Q: What surface of the target does this binder cover?

A: The nanobody covers a mostly helical patch, mixing charged and hydrophobic side chains, on the cytochrome c oxidase copper chaperone from leotiomyceta. Every structure and binding outcome here is computed rather than measured.

Q: The target sequence is: MSWFFGSSKGAAEQTPAPAAAQSTSTEKPKPCCVCKTEKAARDDCMLFSKSDDPAQECKPLIEQYKACMAGYGFKV

The starting nanobody is: EVQLVESGGGLVQPGGSLTLSCAASGSLLGLNLMAWYRQAPGKKRELVAGITDAGRINYMDSVKGRFTISRDNAKNSVYLQMNSLRAEDTAVYYCAAAQYYRADRFYWGQGTLVTVSS

Predicted starting complex, target first:
């Protein structure tokens, strides 16, 4: 019997701990280098938007990117 | 403040070519998305082509194979090479751009007129 006997509580990564809580340590890496996933989602939405106001159409993705950037201290 | 200046518009015959240019100036911290839109009389403004700082490109279907977007990151400029122009391409063409950290705003140029007519 070969089974994946992991301690199936695979949430061993339950350390999304406050360490991710954006201590306002205010290290300011360059905007190019943080929140890349959220930036790509915004850019793709705006790039492929058929609206005459793509910022309005893409607002949910824009807000996700803004929130991520704010966590790094960038006001967007 | 980002400022966008379009140039290169004009009158051209069907089947002809034009190159539009858009230079971004002012307080630039990096532009991540630049695009060309157009608006014909009585119509909504529509995306023609866009390009990201990562090189991802989109074209509207009616211009694929005829128009080419490119950018020069050193000059913060975007270009639109328009070939095989048709009467339906007649419009005011607008340059648009978004910055890294001003995610809720597109910046728009004043527009340049392209007329395709014999």
């Amino acid at each position: 019997m070969s089974w994946f006997f992991g301690s199936s509580k695979g949430a061993a990564e339950q350390t999304p701990a406050p360490a991710a809580a954006q201590s306002t340590s205010t290290e300011k890496p360059k905007p190019c280098c943080v929140c890349k996933t959220e930036k790509a989602a915004r850019d793709d939405c705006m790039l492929f938007s058929k609206s005459d106001d793509p910022a309005q159409e893409c607002k949910p993705l824009i807000e996700q990117y803004k929130a991520c950037m704010a966590g790094y201290g960038f006001k967007v | 403040e980002v400022q966008l200046v379009e140039s290169g518009g004009g009158l051209v015959q069907p089947g002809g070519s034009l190159t539009l240019s858009c230079a971004a100036s002012g307080s630039l911290l990096g532009l991540n998305l630049m695009a060309w839109y157009r608006q014909a009389p009585g119509k909504k403004r529509e995306l023609v082509a866009g390009i990201t700082d990562a090189g991802r490109i989109n074209y509207m279907d009616s211009v694929k194979g005829r128009f080419t977007i490119s950018r020069d990151n050193a000059k913060n400029s975007v270009y639109l090479q328009m070939n095989s122009l048709r009467a339906e391409d007649t419009a005011v063409y607008y340059c648009a751009a978004a910055q890294y950290y001003r995610a809720d705003r597109f910046y728009w140029g004043q527009g340049t007129l392209v007329t395709v007519s014999s």

How are they numbered?

A: Sequentially along each chain, without an antibody numbering scheme. Mutations are always in the binder, and each trial is compared with the baseline, the best design so far.

Q: What does Arg56Val do in CDR2?

A: It is expected to bind about as well, so the baseline stays. Arginine forms a salt bridge with target Asp44 and rests against Phe48. Valine loses the bridge but touches target Leu47 and Phe48, which may compensate.

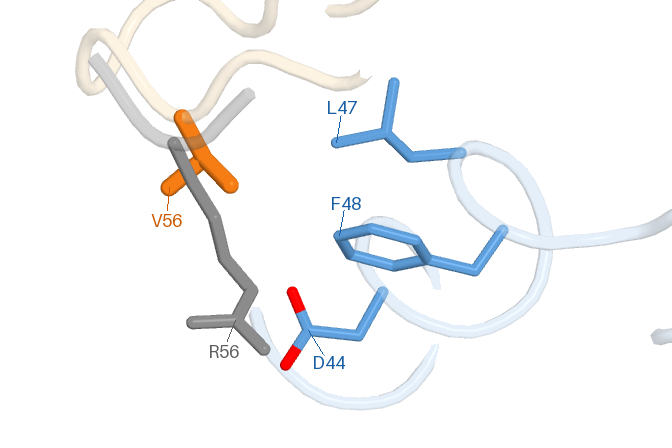
Arg56Val is shown with the old side chain gray, the new one orange, and target Asp44, Leu47 and Phe48 blue. Each close-up shows one of several predicted models, with close polar atoms joined by dashes; some don't hold up in repeat predictions, and the text doesn't count them.

Q: And Asn58Thr + Phe106Thr?

A: That variant is expected to be a weaker binder. Binder Asn58 hydrogen-bonds to the backbone of target Leu47, while Phe106 in CDR3 lies against target Met46 and Pro54. The variant cannot be placed reliably, and neither mutation can be blamed alone.

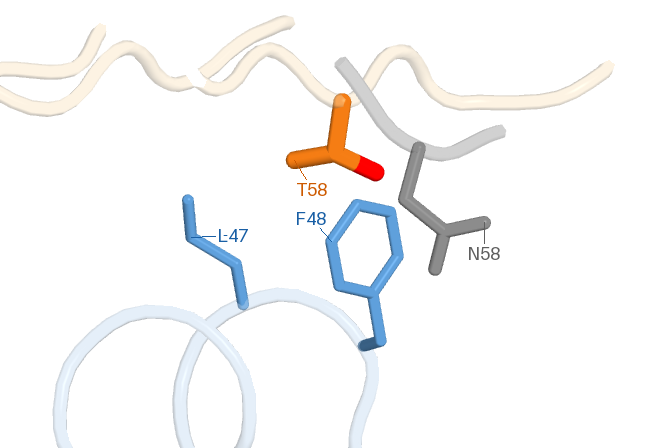
Asn58Thr appears beside target Leu47 and Phe48.

Q: How does Gly50Ala + Asp104Ser fare?

A: A weaker binder is expected. Gly50 in CDR2 grazes target Leu47, and Asp104 in CDR3 pairs with target Lys66. Alanine adds bulk and serine removes a charge, but their contacts are uncertain.

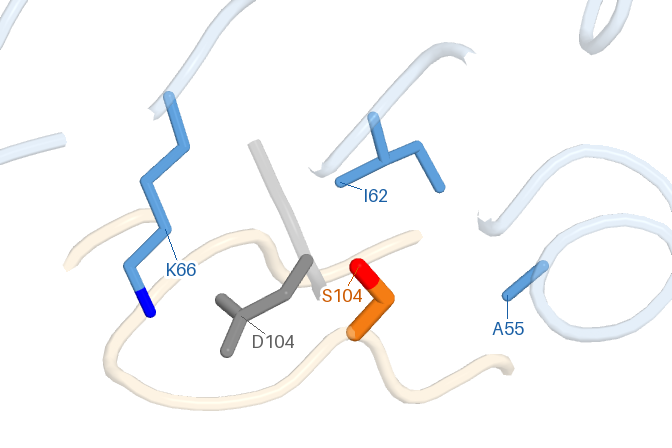
Asp104Ser is drawn with target Ala55, Ile62 and Lys66.

Q: What about Arg56Lys + Asp104Ile?

A: This too is expected to be weaker. The original residues form salt bridges with target Asp44 and Lys66, respectively. Lysine keeps its position's charge and isoleucine does not, but there is no dependable structure to show the consequences.

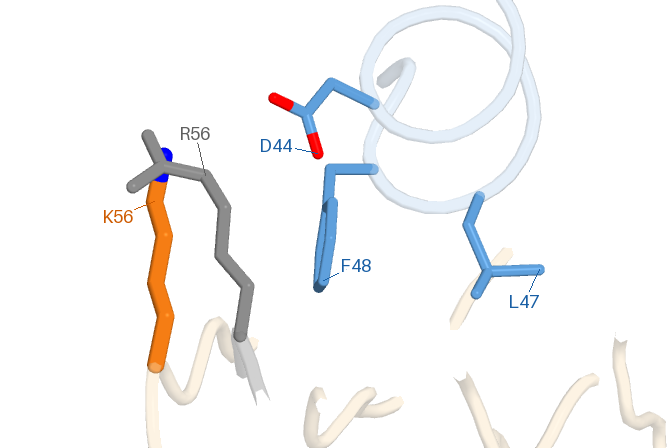
Arg56Lys is shown near target Asp44, Leu47 and Phe48.

Q: What happens with Tyr100Asn in CDR3?

A: Predicted binding is about unchanged, and tyrosine stays. It lies against target Pro31, Cys32 and Lys39. Where the smaller asparagine sits is unclear, so contacts cannot explain the tie.

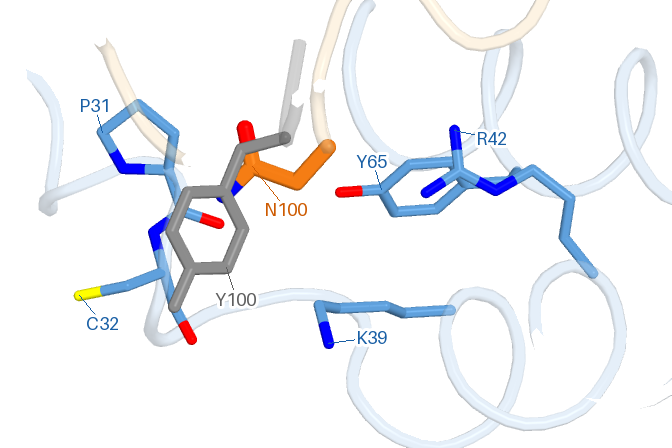
Tyr100Asn appears with target Pro31, Cys32 and Lys39.

Q: And Asn32Ser + Gln99Ser?

A: The result is expected to be a stronger binder and becomes the baseline. In CDR1, Asn32 leans on target Lys39, whereas serine hydrogen-bonds to target Arg42 and Asp43. Binder position 99 keeps its backbone bond to Arg42, and binder Tyr37 gains contact with target Pro54. A small hydroxyl plausibly suits this charged patch, though the two mutations are not separated.

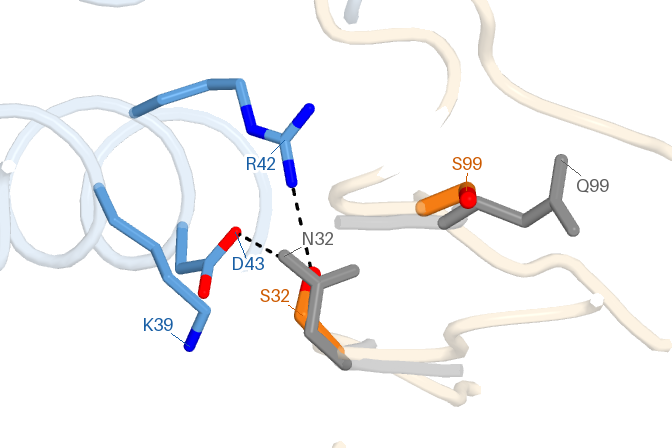
Asn32Ser + Gln99Ser is shown with target Lys39, Arg42 and Asp43.

Q: What does Asp104Met do?

A: It is expected to make a weaker binder. Methionine touches target Lys59, Ile62, Glu63 and Lys66 but gives up the salt bridge to Lys66. Charge pairing seems worth more here than added packing.

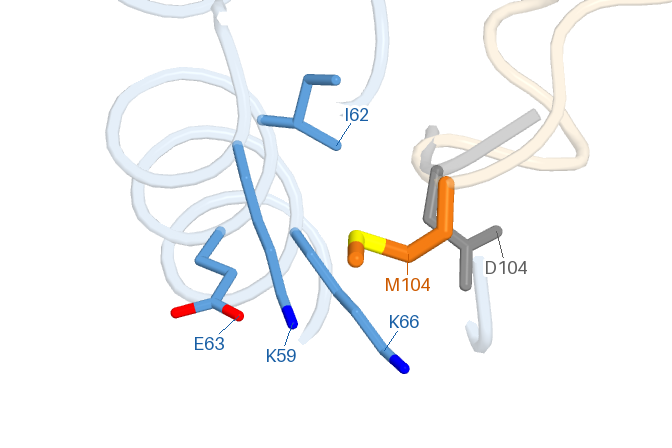
Asp104Met is drawn among target Lys59, Ile62, Glu63 and Lys66.

Q: How about Ser32Ile?

A: Weaker binding is expected. Isoleucine rests on target Lys39 and has no hydroxyl to replace serine's bonds to target Arg42 and Asp43, suggesting that those bonds matter.

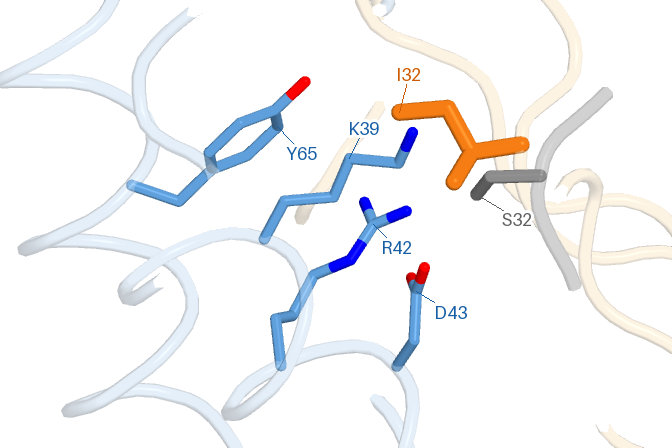
Ser32Ile appears beside target Lys39, Arg42 and Asp43.

Q: And Ala98Asp in CDR3?

A: The expectation is a weaker binder. Alanine only brushes target Arg42, Asp43 and Met46. Aspartate gains a salt bridge with Arg42, but binder Ser32 switches from Arg42 and Asp43 to target Lys39, and binder Ser99 loses its backbone bond. The new bridge apparently costs an existing network.

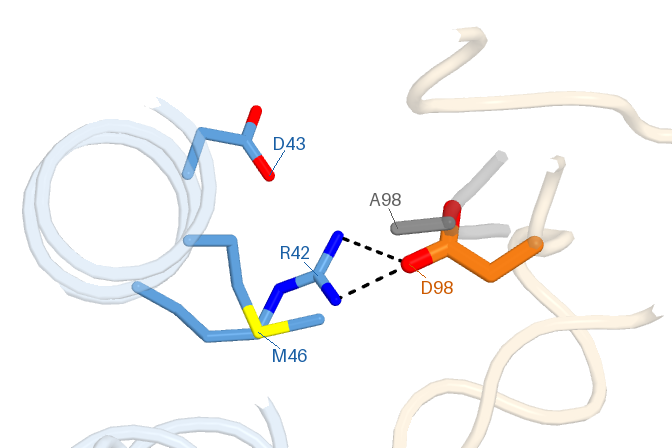
Ala98Asp is shown with target Arg42, Asp43 and Met46.

Q: What comes of Ala103Asp in the same loop?

A: It is also expected to be weaker. Alanine nestles against target Tyr65, Lys66 and Val76, with a backbone bond to Arg42. Aspartate hardly reaches target Arg42 and Ile62, perhaps because a larger, charged group fits that niche poorly.

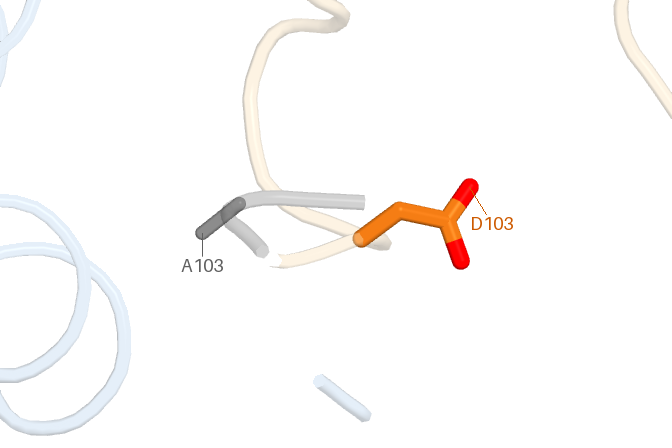
Ala103Asp is shown with the old binder laid onto the new pose.

Q: What about Tyr100Met?

A: A stronger binder is expected, and methionine joins the baseline. It keeps tyrosine's contacts with target Cys32 and Lys39, loses Pro31, and adds a backbone hydrogen bond to target Tyr65. Binder Ala98 also settles against target Met46. The flexible side chain may let the loop sit better.

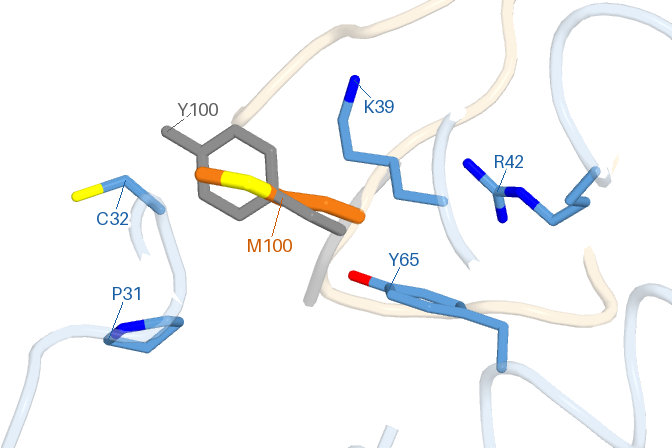
Tyr100Met appears with target Pro31, Cys32, Lys39 and Tyr65.

Q: How does Arg56Ile fare?

A: It is expected to be a much weaker binder. Isoleucine trades the salt bridge with target Asp44 for contact with target Leu47 and Phe48, and the newly gained contacts of binder Ala98 and Met100 disappear. Valine makes a similar trade harmlessly on an earlier baseline, so the lost bridge alone does not explain this.

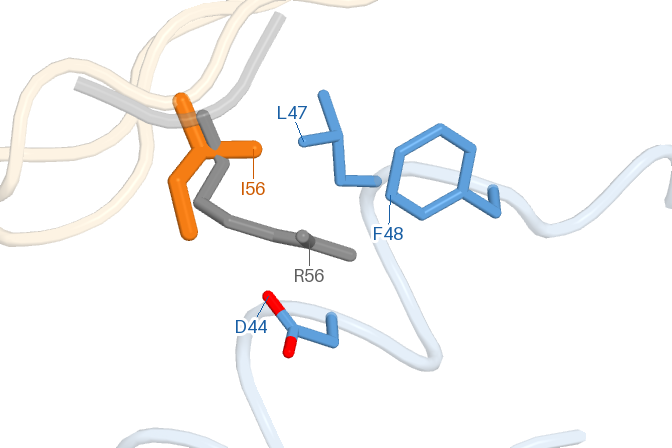
Arg56Ile is drawn beside target Asp44, Leu47 and Phe48.

Q: And Leu33Val in CDR1?

A: Expected binding is much the same, so leucine remains. Leucine contacts target Met46 and Leu47, while the shorter valine meets Asp43. Binder Thr52 picks up target Leu47, possibly offsetting the loss.

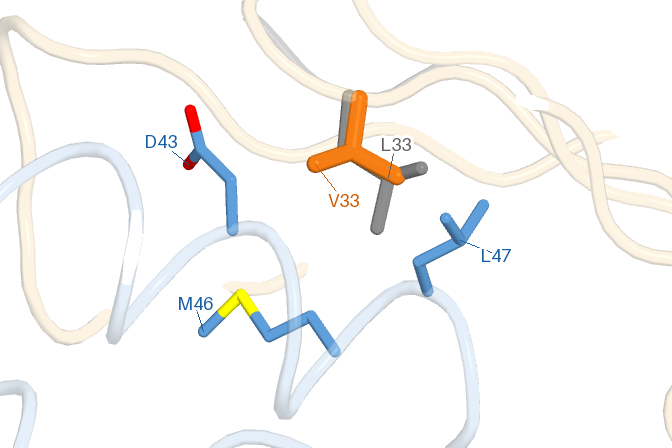
Leu33Val is shown with target Asp43, Met46 and Leu47.

Q: What does Ile57Val + Asp104Met do?

A: A far weaker binder is expected. Position 57 in CDR2 stays on the fringe of the interface, while methionine abandons the bridge with target Lys66 for Met46 and Ala55. The binder shifts, losing hydrogen bonds from its Ser32 and Ser99. This fits the earlier Asp104Met result, though valine may contribute.

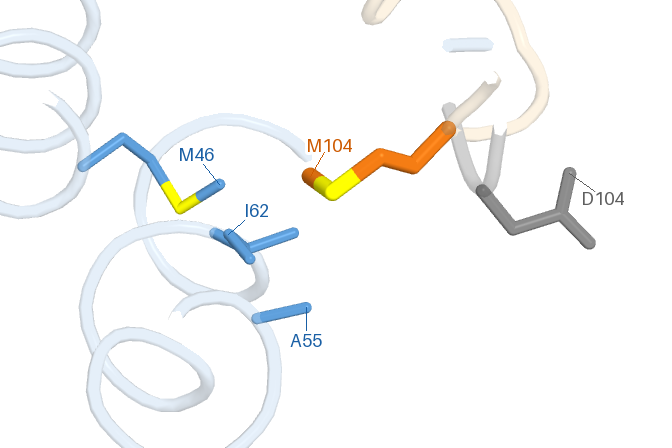
Asp104Met appears with target Met46, Ala55 and Ile62, the old binder overlaid on the new pose.

Q: How about Gly50Asn + Ile51Pro in CDR2?

A: This pair is expected to give a much weaker binder. Both original residues skim target Leu47. Asparagine presses against it, proline makes no steady contact, and the binder moves, breaking the bridge from its Asp53 to target Lys39. Added bulk or proline's restricted backbone could be responsible.

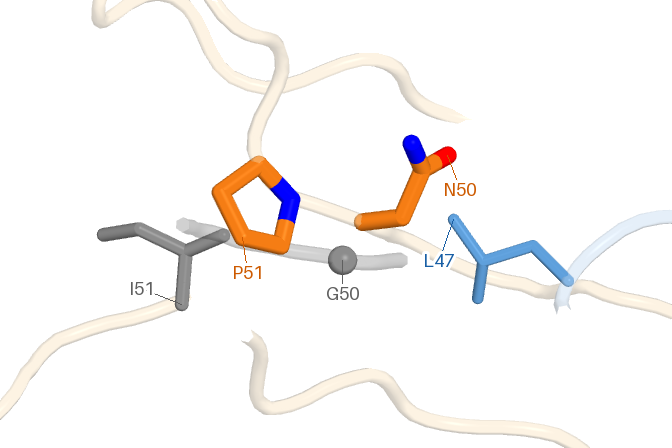
Gly50Asn + Ile51Pro is shown near target Leu47, the old binder overlaid on the new pose.

Q: And Gly50Ala alone?

A: It is expected to be far weaker. Like glycine, alanine scarcely meets target Leu47. Binder Thr52 gains contact with that residue, and binder Ala98 loses target Met46. These small changes hardly explain the drop; the position may need glycine's size or backbone freedom.

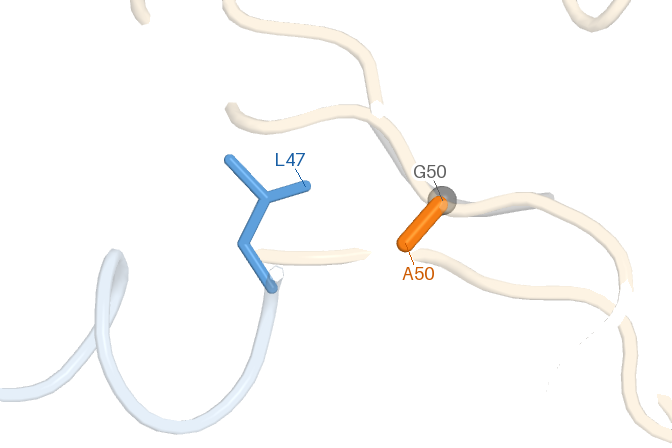
Gly50Ala is drawn beside target Leu47.

Q: What happens with Asn58Ile?

A: The variant is expected to be a stronger binder and becomes the baseline. Asparagine touches target Leu47 and Phe48 and bonds to the Leu47 backbone. Isoleucine rests on Phe48, while binder framework residue Tyr37 takes over that bond. The gain may come from placing a hydrophobic group against the ring while the backbone keeps a partner.

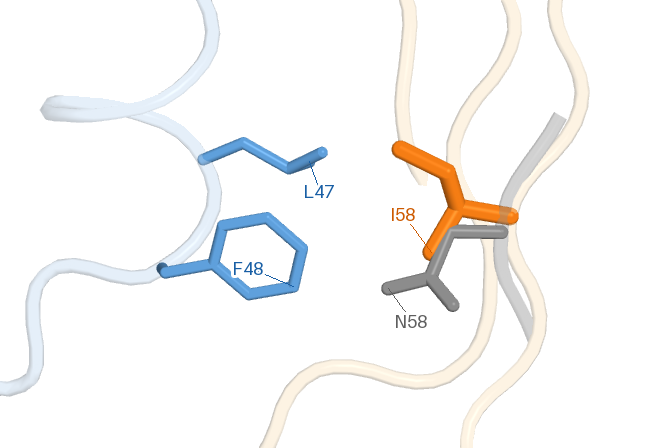
Asn58Ile appears with target Leu47 and Phe48, the old binder overlaid on the new pose.

Q: Which design ranks highest overall?

A: The one carrying Asn32Ser + Asn58Ile + Gln99Ser + Tyr100Met. It is expected to be a much stronger binder than the start, and its interface is confidently predicted.

Its sequence is: EVQLVESGGGLVQPGGSLTLSCAASGSLLGLSLMAWYRQAPGKKRELVAGITDAGRIIYMDSVKGRFTISRDNAKNSVYLQMNSLRAEDTAVYYCAAASMYRADRFYWGQGTLVTVSS

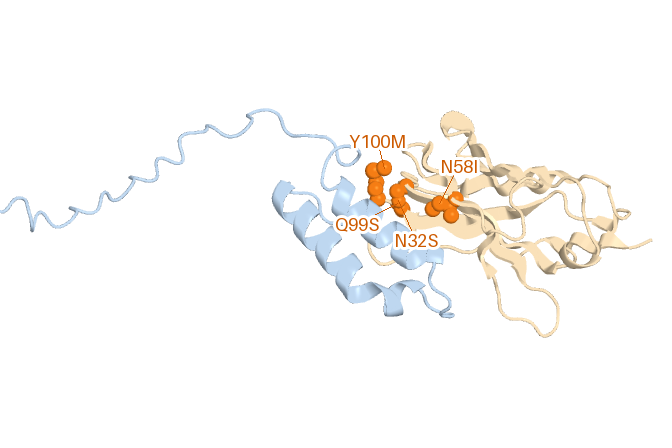
The final complex shows the target in pale blue, the binder in pale orange and the mutated side chains as orange spheres.

Q: What does this target want from a binder?

A: At the charged patches, the predictions favor a small polar binder Ser32 facing target Arg42 and Asp43, with CDR3 backbone bonds to Arg42. Binder Asp53 and Arg56 supply opposite charges to target Lys39 and Asp44. Binder Asp104 is also favored, although its bridge is not evident in the final model.

At the hydrophobic patches, they favor nonpolar partners: binder Ile58 on target Phe48, binder Phe106 on target Met46 and Pro54, and flexible binder Met100 on target Pro31 and Cys32. Binder Gly50 and Ala103 are best left small.

The predictions argue against enlarging binder position 50, placing aspartate at 98 or 103, isoleucine at 32 or 56, or methionine at 104.